The target is the flagellar protein FliT.

Target sequence: MTNPEPTQQAHDLLQKMSGIVDALVHAVQESRYDEIGTLLDQRDDCQGALESVAQTGPLQPESLSPYLEQIQEKDRRLEALLQNGRARSREGLDALAQRSRARQAYQEGDSQ

Starting minibinder sequence: SYSSKEIIEIRDSLFLKIIEGLENGISSEEYSKLLSEYIEAAQMVYQNIADDITGFAELREKEEEEQ

Co-folded model of the target and the binder:
Amino acid sequence: MTNPEPTQQAHDLLQKMSGIVDALVHAVQESRYDEIGTLLDQRDDCQGALESVAQTGPLQPESLSPYLEQIQEKDRRLEALLQNGRARSREGLDALAQRSRARQAYQEGDSQ
Amino acid sequence: SYSSKEIIEIRDSLFLKIIEGLENGISSEEYSKLLSEYIEAAQMVYQNIADDITGFAELREKEEEEQ
């Protein structure tokens, strides 16, 4: 069995990465954060392999671009979902800061 | 001060260069270089994504402990 060409290797890795990002989007949508660490590790491994393949030899673009477009779209979707989460986390942090300021004002007023 | 937004803009600019290159007959060597740059920029975006997700998981655990 011969080794696959760099383009075929990149194709398989991009297809795999697209599936991993799909799973990330679904896990974030369902707030299942316990699965996400494993998915991020899998994506990191896939990305490292892609870096190696892209440096090894010239890649033929025609078969790879559809998967790259899928990955870009899914990454943008993931970022949009996380923007909503950031707003919610900011509200929680603002509420904690409000309580802390109220406690500090009470303590300062009691210094006699 | 940083530039999560700048990193996203860099990644998106590299994606557009790849798409425009395909329309204009980009060589396999130029494609491979742009792809490497795109992959590297995307990894920087994912560092921020991982930080965001860690924060959400910690907030959720804290809420569950307070029930």
């Amino acid at each position: 069995m011969t080794n696959p060409e760099p383009t075929q290797q990149a194709h398989d890795l991009l297809q795999k990465m697209s599936g991993i990002v799909d799973a990330l989007v679904h896990a974030v949508q369902e707030s299942r954060y316990d699965e996400i660490g494993t998915l991020l590790d899998q994506r990191d491994d896939c990305q490292g392999a892609l870096e190696s393949v892209a440096q090894t030899g010239p890649l033929q673009p025609e078969s790879l671009s559809p998967y790259l477009e899928q990955i870009q779209e899914k990454d943008r979707r993931l970022e949009a979902l996380l923007q909503n989460g950031r707003a919610r986390s900011r509200e929680g942090l603002d509420a904690l800061a409000q309580r802390s300021r109220a406690r500090q004002a009470y303590q300062e007023g009691d210094s006699q | 001060s940083y530039s999560s937004k700048e990193i996203i803009e860099i990644r998106d600019s590299l994606f557009l260069k790849i798409i425009e290159g395909l329309e204009n007959g980009i060589s396999s060597e130029e494609y491979s270089k742009l792809l490497s740059e795109y992959i590297e920029a995307a990894q920087m975006v994912y560092q921020n994504i991982a930080d965001d997700i860690t924060g959400f998981a910690e907030l959720r655990e804290k809420e569950e402990e307070e029930q």

All structures and binding effects here are model predictions, and experiments might show otherwise.

The first design makes the replacement F15K in binder helix 1, which reads as a loss in predicted affinity. In the starting binder, the phenylalanine rests against target L68, E69 and Q72. The variant docks differently, with the lysine beside target L40 and forming salt bridges to D41 and D44. These charge pairs apparently do not make up for the original seating of the aromatic ring. The starting binder remains the incumbent, the best design so far.

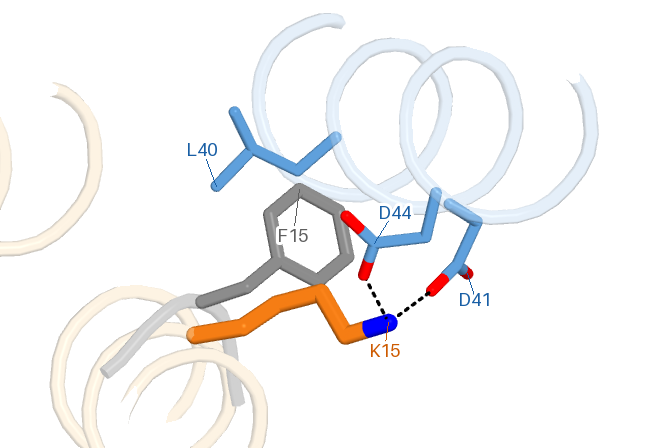
F15K with target L40, D41 and D44, the old binder laid onto the new pose; close-ups show the old side chain gray, the new one orange and target residues blue. Here and below, any dashes link polar atoms that lie close in one sampled model; the text follows the consensus of the predictions, so the two can differ.

The variant carrying E29A and K62I, both in helix 2, is predicted to bind about as tightly as the incumbent. Binder E29 leans on target P58, which alanine only grazes. Binder K62 has no stable partner, and isoleucine there just reaches target L96. Both positions seem peripheral, and neither replacement is kept.

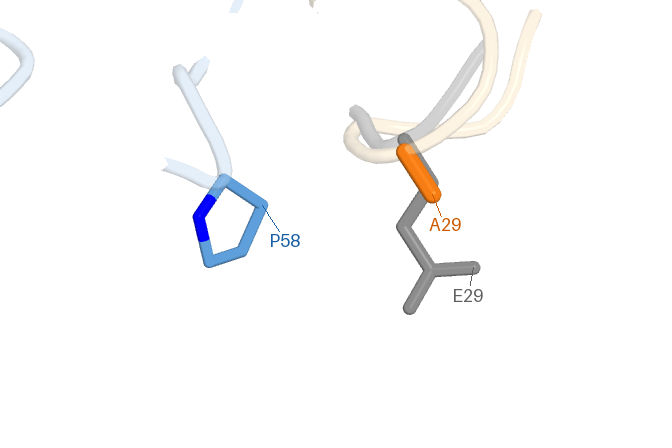
Binder replacement E29A beside target P58.

Against the incumbent, the helix 1 variant I18Y is predicted to bind far more weakly. Binder I18 makes a nonpolar contact with target L68, whereas the tyrosine variant cannot be placed reliably on the target. A long ring with a polar tip may not fit where the compact isoleucine does, although no dependable structure shows this. Isoleucine stays.

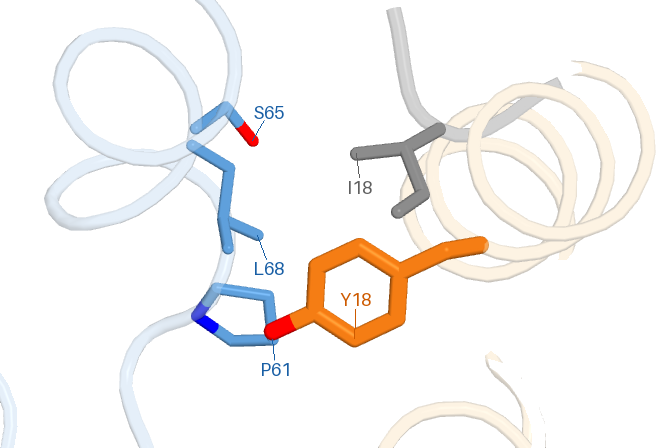
Binder replacement I18Y with target P61, S65 and L68.

For L22D in helix 1 together with Q43L in helix 2, the predicted effect is a large loss in affinity. Binder L22 lies against target P61, while aspartate instead hydrogen-bonds to target S65. Binder position 43 touches target Q47 with either side chain. Elsewhere, binder Y46 loses its hydrogen bond to target D75, and binder A57 leaves target Y33. Putting a charge at a nonpolar contact is a plausible cause, but the replacements are not separated, and both are dropped.

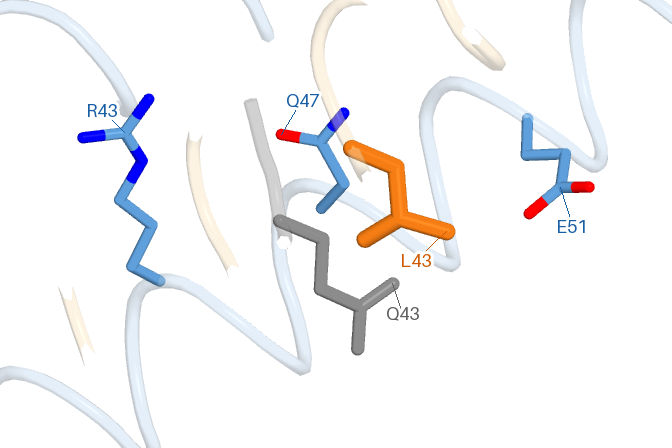
Binder replacement Q43L with target R43, Q47 and E51.

With F15L and L22Y in helix 1, the binder is expected to hold the target far less tightly than the incumbent does. Binder F15 ordinarily covers target L68, E69 and Q72, and binder L22 meets target P61. The variant has no trustworthy docked structure. Leucine may underfill the first site, or tyrosine may crowd the second. The incumbent stands.

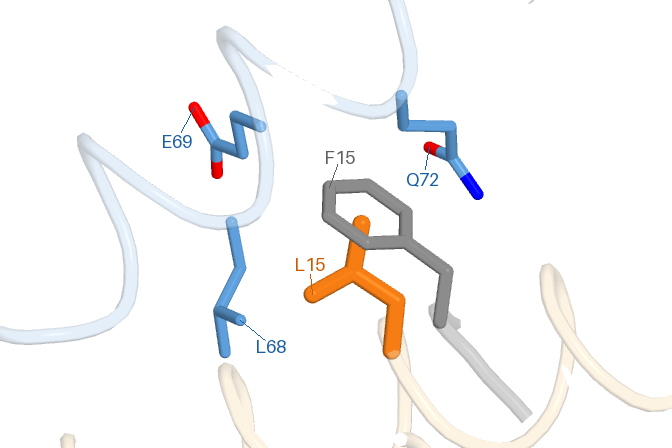
Binder replacement F15L with target L68, E69 and Q72.

Compared with the incumbent, the design combining D12I and L22F in helix 1 has much weaker computed binding. Binder D12 hydrogen-bonds to target Q72 and forms a salt bridge with R76, neither of which isoleucine can do. Phenylalanine adds bulk where binder L22 meets target P61. The variant's placement is uncertain, so either change could be responsible, and neither is retained.

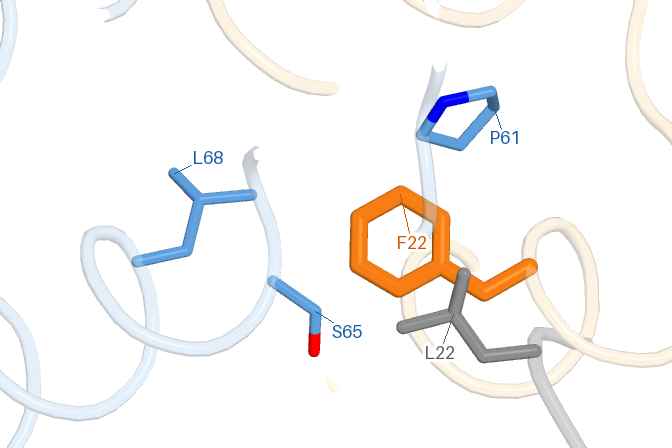
Binder replacement L22F with target P61, S65 and L68.

The helix 2 replacement Y38D reads as a drop in predicted affinity. Tyrosine both contacts target L68 and hydrogen-bonds to Q72; aspartate preserves only the hydrogen bond. Helix 1 also adjusts: binder R11 gains a salt bridge to target D75, but binder F15 leaves target L68 and binder D12 loses its bond to target Q72. Nonpolar cover over this target leucine therefore appears important, and tyrosine stays.

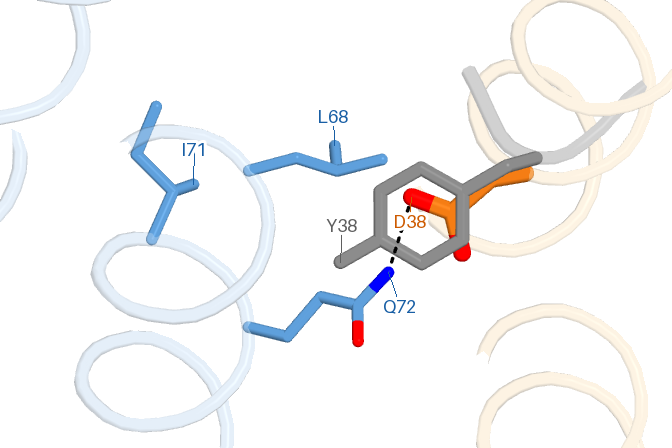
Binder replacement Y38D with target L68, I71 and Q72.

The design with S28L and F56A, far apart along helix 2, is modelled as binding less tightly than the incumbent. Binder S28 hydrogen-bonds to target Q60 and the target L59 backbone; leucine trades these bonds for nonpolar contact with target A54 and L59. Binder F56 spans target Y33, L82, G85, R86 and S89, whereas alanine reaches only L93. The binder shifts, and its D12 loses target Q72 and R76. Removing the ring may well be costly, though its share is not isolated. The pair is discarded.

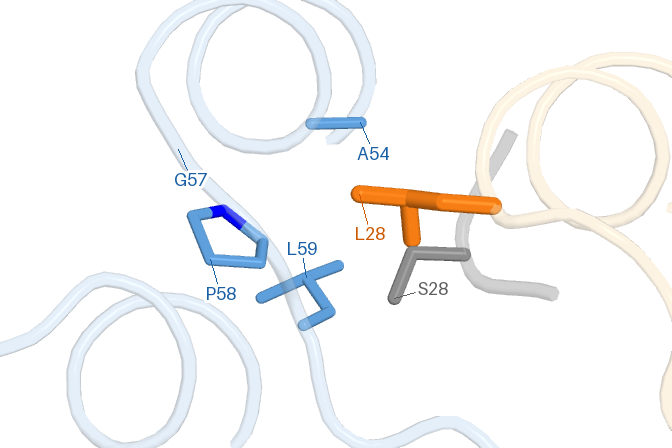
Binder replacement S28L with target A54, G57, P58 and L59, the old binder laid onto the new pose.

Relative to the incumbent, the helix 2 variant with S32T and E40K is predicted to bind more tightly. Threonine keeps serine's hydrogen bond to the target L59 backbone and adds packing against target A54 and L59. Binder position 40 only skims target Q47 and E51 before and after, although lysine may suit the acidic E51 better than glutamate does. Either change could supply the gain, which comes despite binder S28 losing its bond to the target backbone and binder A57 leaving target Y33. Both replacements enter the new incumbent.

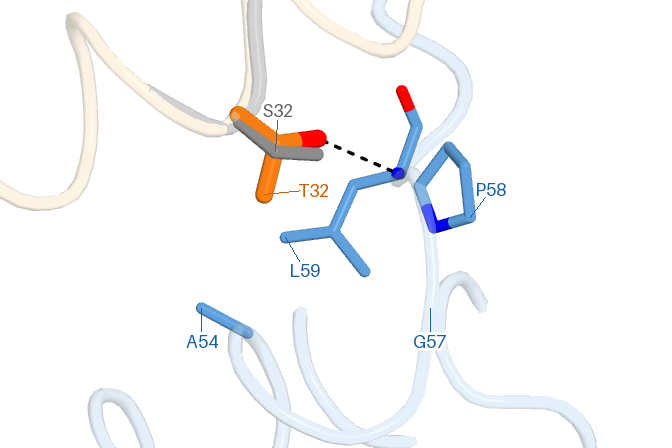
Binder replacement S32T with target A54, G57, P58 and L59.

For Y46Q and K62L in helix 2, the prediction is no real difference in affinity. Binder Y46 sits among target L40, R43, D75 and L78 and hydrogen-bonds to D75; glutamine retains only the contacts with L40 and R43. The new leucine brushes target L93 and L96, while binder L59 and R60 gain contacts with target G92 and the S31 backbone, respectively. These gains may offset the losses, or the tyrosine's hydrogen bond may be worth little. Neither replacement is adopted.

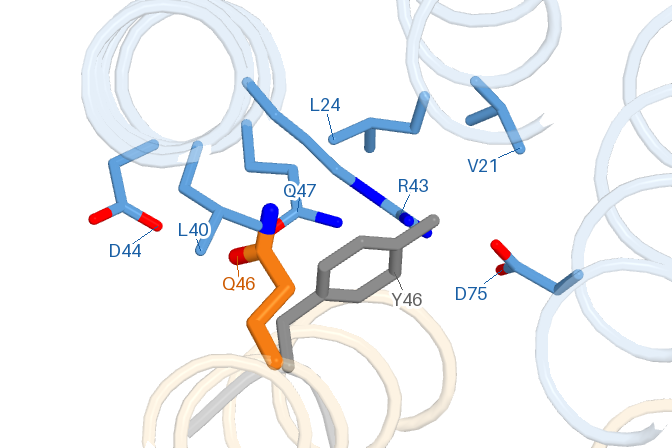
Binder replacement Y46Q with target residues including L40, R43 and D75.

The Y46F variant is computed to bind the target more tightly than the incumbent. Removing the hydroxyl ends the hydrogen bond to target D75, and the ring leaves R43, but it stays against target L40, D75 and L78 and now also reaches E79 and L82. A wholly nonpolar ring seems better suited to this leucine-rich surface. The pose shifts as well: binder L22, I26 and S28 gain contacts with target S65, P61 and P58, respectively, while binder D12 loses its polar partners. Binder R11 moves away from the like-charged target R76, which may also help. Y46F is carried forward.

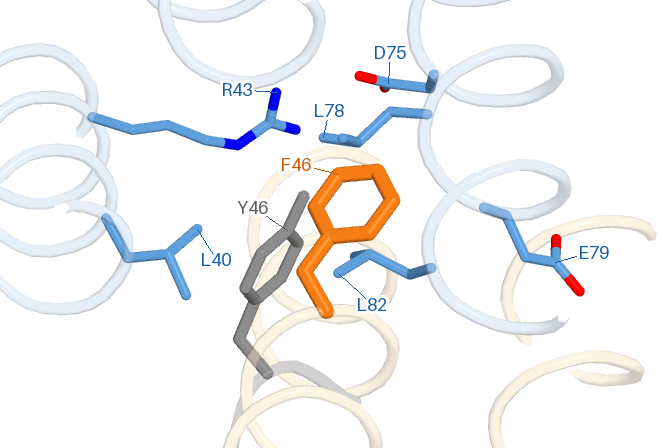
Binder replacement Y46F with target L40, R43, D75, L78, E79 and L82, the old binder laid onto the new pose.

Set against this incumbent, the variant with R60D and E64D, late in helix 2, has weaker predicted binding. Binder R60 lightly touches target G92, L93 and L96, and binder E64 rests on L96. Neither aspartate holds a lasting contact, perhaps because both are too short. The binder also shifts, gaining hydrogen bonds near the start of helix 2 but losing contacts made by its I19, L22 and I26. Both replacements are set aside.

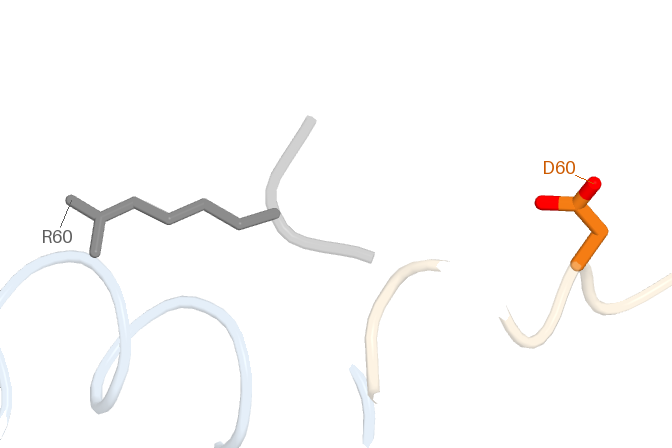
Binder replacement R60D, the old binder laid onto the new pose, with no target residue near enough to draw.

Combining L22V in helix 1 with Y31D in helix 2 amounts to a large loss in predicted affinity. Valine keeps leucine's contact with target P61 but not with S65. Binder Y31 lies over target P61 and L64, whereas aspartate scarcely reaches P61. Binder F15 and I19 also lose target E69, and binder I18 loses target L68. Together the smaller side chains, one of them charged, appear to uncover a nonpolar patch and loosen helix 1. The incumbent is unchanged.

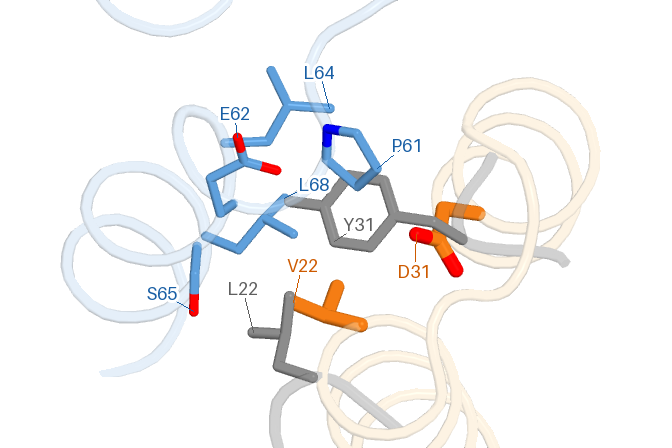
Binder replacements L22V and Y31D with target P61, E62, L64, S65 and L68.

The Q67N variant, altered in the binder's C-terminal loop, is expected to bind about as tightly as the incumbent. Both amides hydrogen-bond to target R103, suggesting that the chain end accommodates the shorter side chain. Binder I49 loses contact with target Q83 at no evident cost. Glutamine is retained.

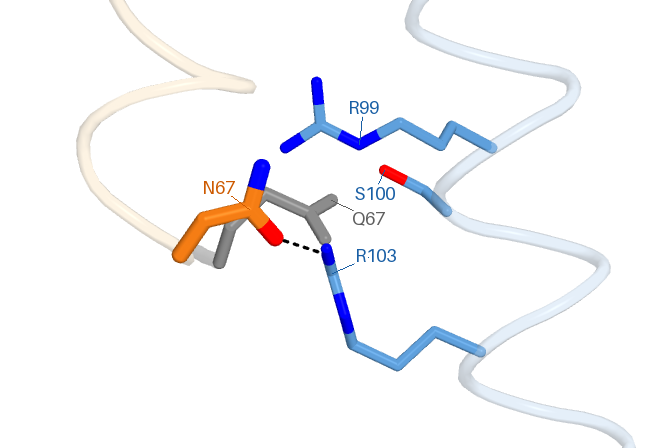
Binder replacement Q67N with target R99, S100 and R103.

Versus the incumbent, the helix 2 design with I53F and E64Q is modelled as a far weaker binder. Phenylalanine keeps isoleucine's contacts with target Y33, G85 and R86 and adds L82, while glutamine largely withdraws from target L96, which binder E64 touches. Earlier in the helix, some contacts form and others break, including the hydrogen bond from binder S36 to target E51. The larger ring might disturb the seating of the helix, but the contacts do not explain so large a loss. Neither change is kept.

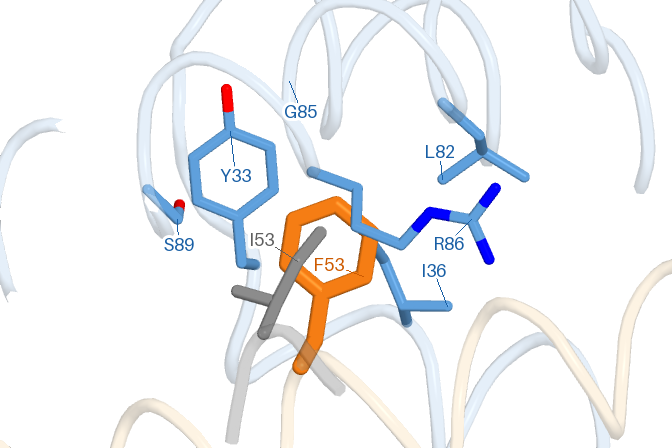
Binder replacement I53F with target Y33, I36, L82, G85, R86 and S89.

The helix 2 replacement K40Y reads as no real change in predicted affinity. In the incumbent's present pose, binder K40 forms a salt bridge with target E51. Tyrosine gives this up and only grazes target Q47, while the backbone of binder I39 gains a hydrogen bond to target R43. The salt bridge thus seems to be minor or easily compensated. Lysine stays.

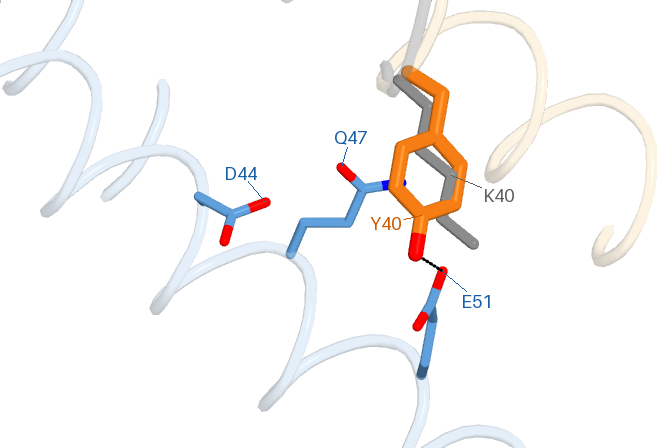
Binder replacement K40Y with target D44, Q47 and E51.

The variant bearing K40S and F56Y in helix 2 is predicted to bind about as tightly as the incumbent. Serine exchanges the salt bridge to target E51 for a hydrogen bond to target Q47. Tyrosine preserves phenylalanine's contacts with target R86, S89, R90 and L93 and adds a hydrogen bond to R90. Such bonds may yield little net benefit where water competes for them. Neither replacement is taken up.

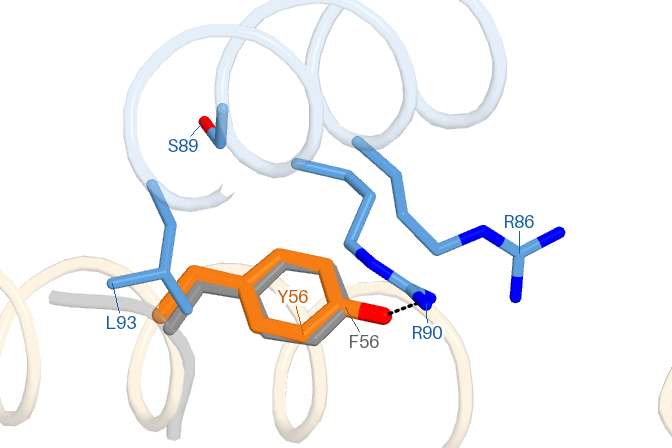
Binder replacement F56Y with target R86, S89, R90 and L93.

Compared with the incumbent, the variant with A42K and Q43D, midway along helix 2, has weaker computed binding. Binder A42 hardly reaches target R43 and D75; lysine forms a salt bridge with D75 but lies near the positive R43. Binder Q43 hydrogen-bonds to target R43 and the L40 backbone; aspartate pairs with R43 but forfeits the backbone bond. Binder F15 and I18 also lose contacts. The new charge pairs apparently fail to cover these costs, and the design is rejected.

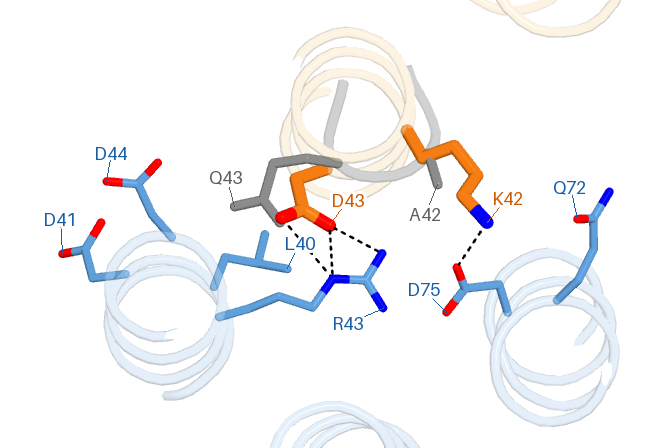
Binder replacements Q43D and A42K with target L40, D41, R43, D44, Q72 and D75.

For K40H with R60H in helix 2, predicted affinity is essentially unchanged. Binder H40 lacks lysine's salt bridge to target E51 and only brushes target Q47. Binder H60 settles against target L93 and L96, which arginine touches lightly. As with tyrosine or serine at position 40, the binder I39 backbone gains a hydrogen bond to target R43. The effects may be small or may cancel, and the incumbent stands.

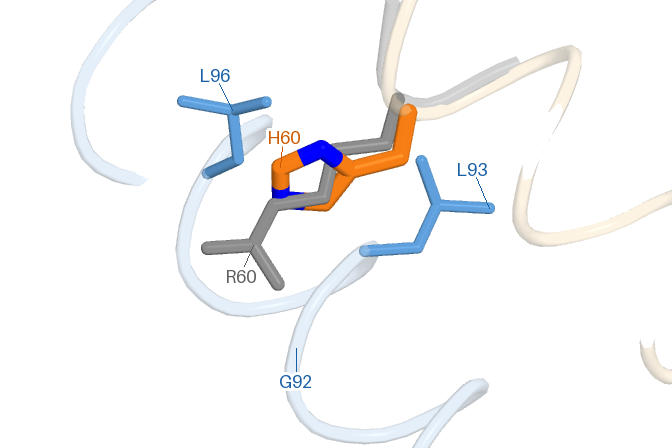
Binder replacement R60H with target G92, L93 and L96.

The best design overall carries S32T, E40K and Y46F. It is predicted to bind far more tightly than the starting binder, and its interface is modelled with confidence.

Final sequence: SYSSKEIIEIRDSLFLKIIEGLENGISSEEYTKLLSEYIKAAQMVFQNIADDITGFAELREKEEEEQ

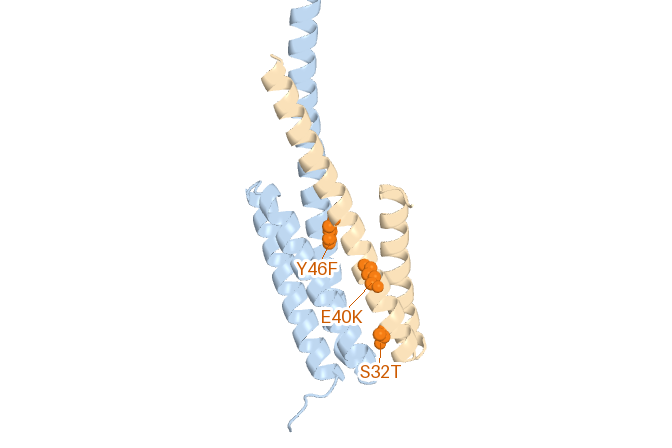
The final complex, with the target pale blue, the binder pale orange and the side chains that differ from the start as orange spheres.

For this target, the predictions favor well-fitted nonpolar side chains along both binder helices. Binder F15, I18, L22, Y31 and Y38 cover the target surface from P61 to Q72, with aromatic rings favored at 15 and 38 and a compact aliphatic residue at 18. At binder position 46, phenylalanine is preferred to tyrosine against target L40, L78 and L82. Evidence from paired replacements, which is less direct, supports leucine at binder position 22, tyrosine at 31, threonine at 32, alanine and glutamine at 42 and 43, isoleucine at 53 and an aromatic ring at 56. Binder positions 29, 40, 62 and 67 appear tolerant.

The predictions disfavor charges in place of the rings at binder positions 15 and 38, and a bulky tyrosine at 18. With less certainty, they also disfavor resizing or charging position 22, enlarging 53, and placing short acidic residues at 31, 60 and 64. New salt bridges or hydrogen bonds are not, in these models, a dependable substitute for lost nonpolar packing.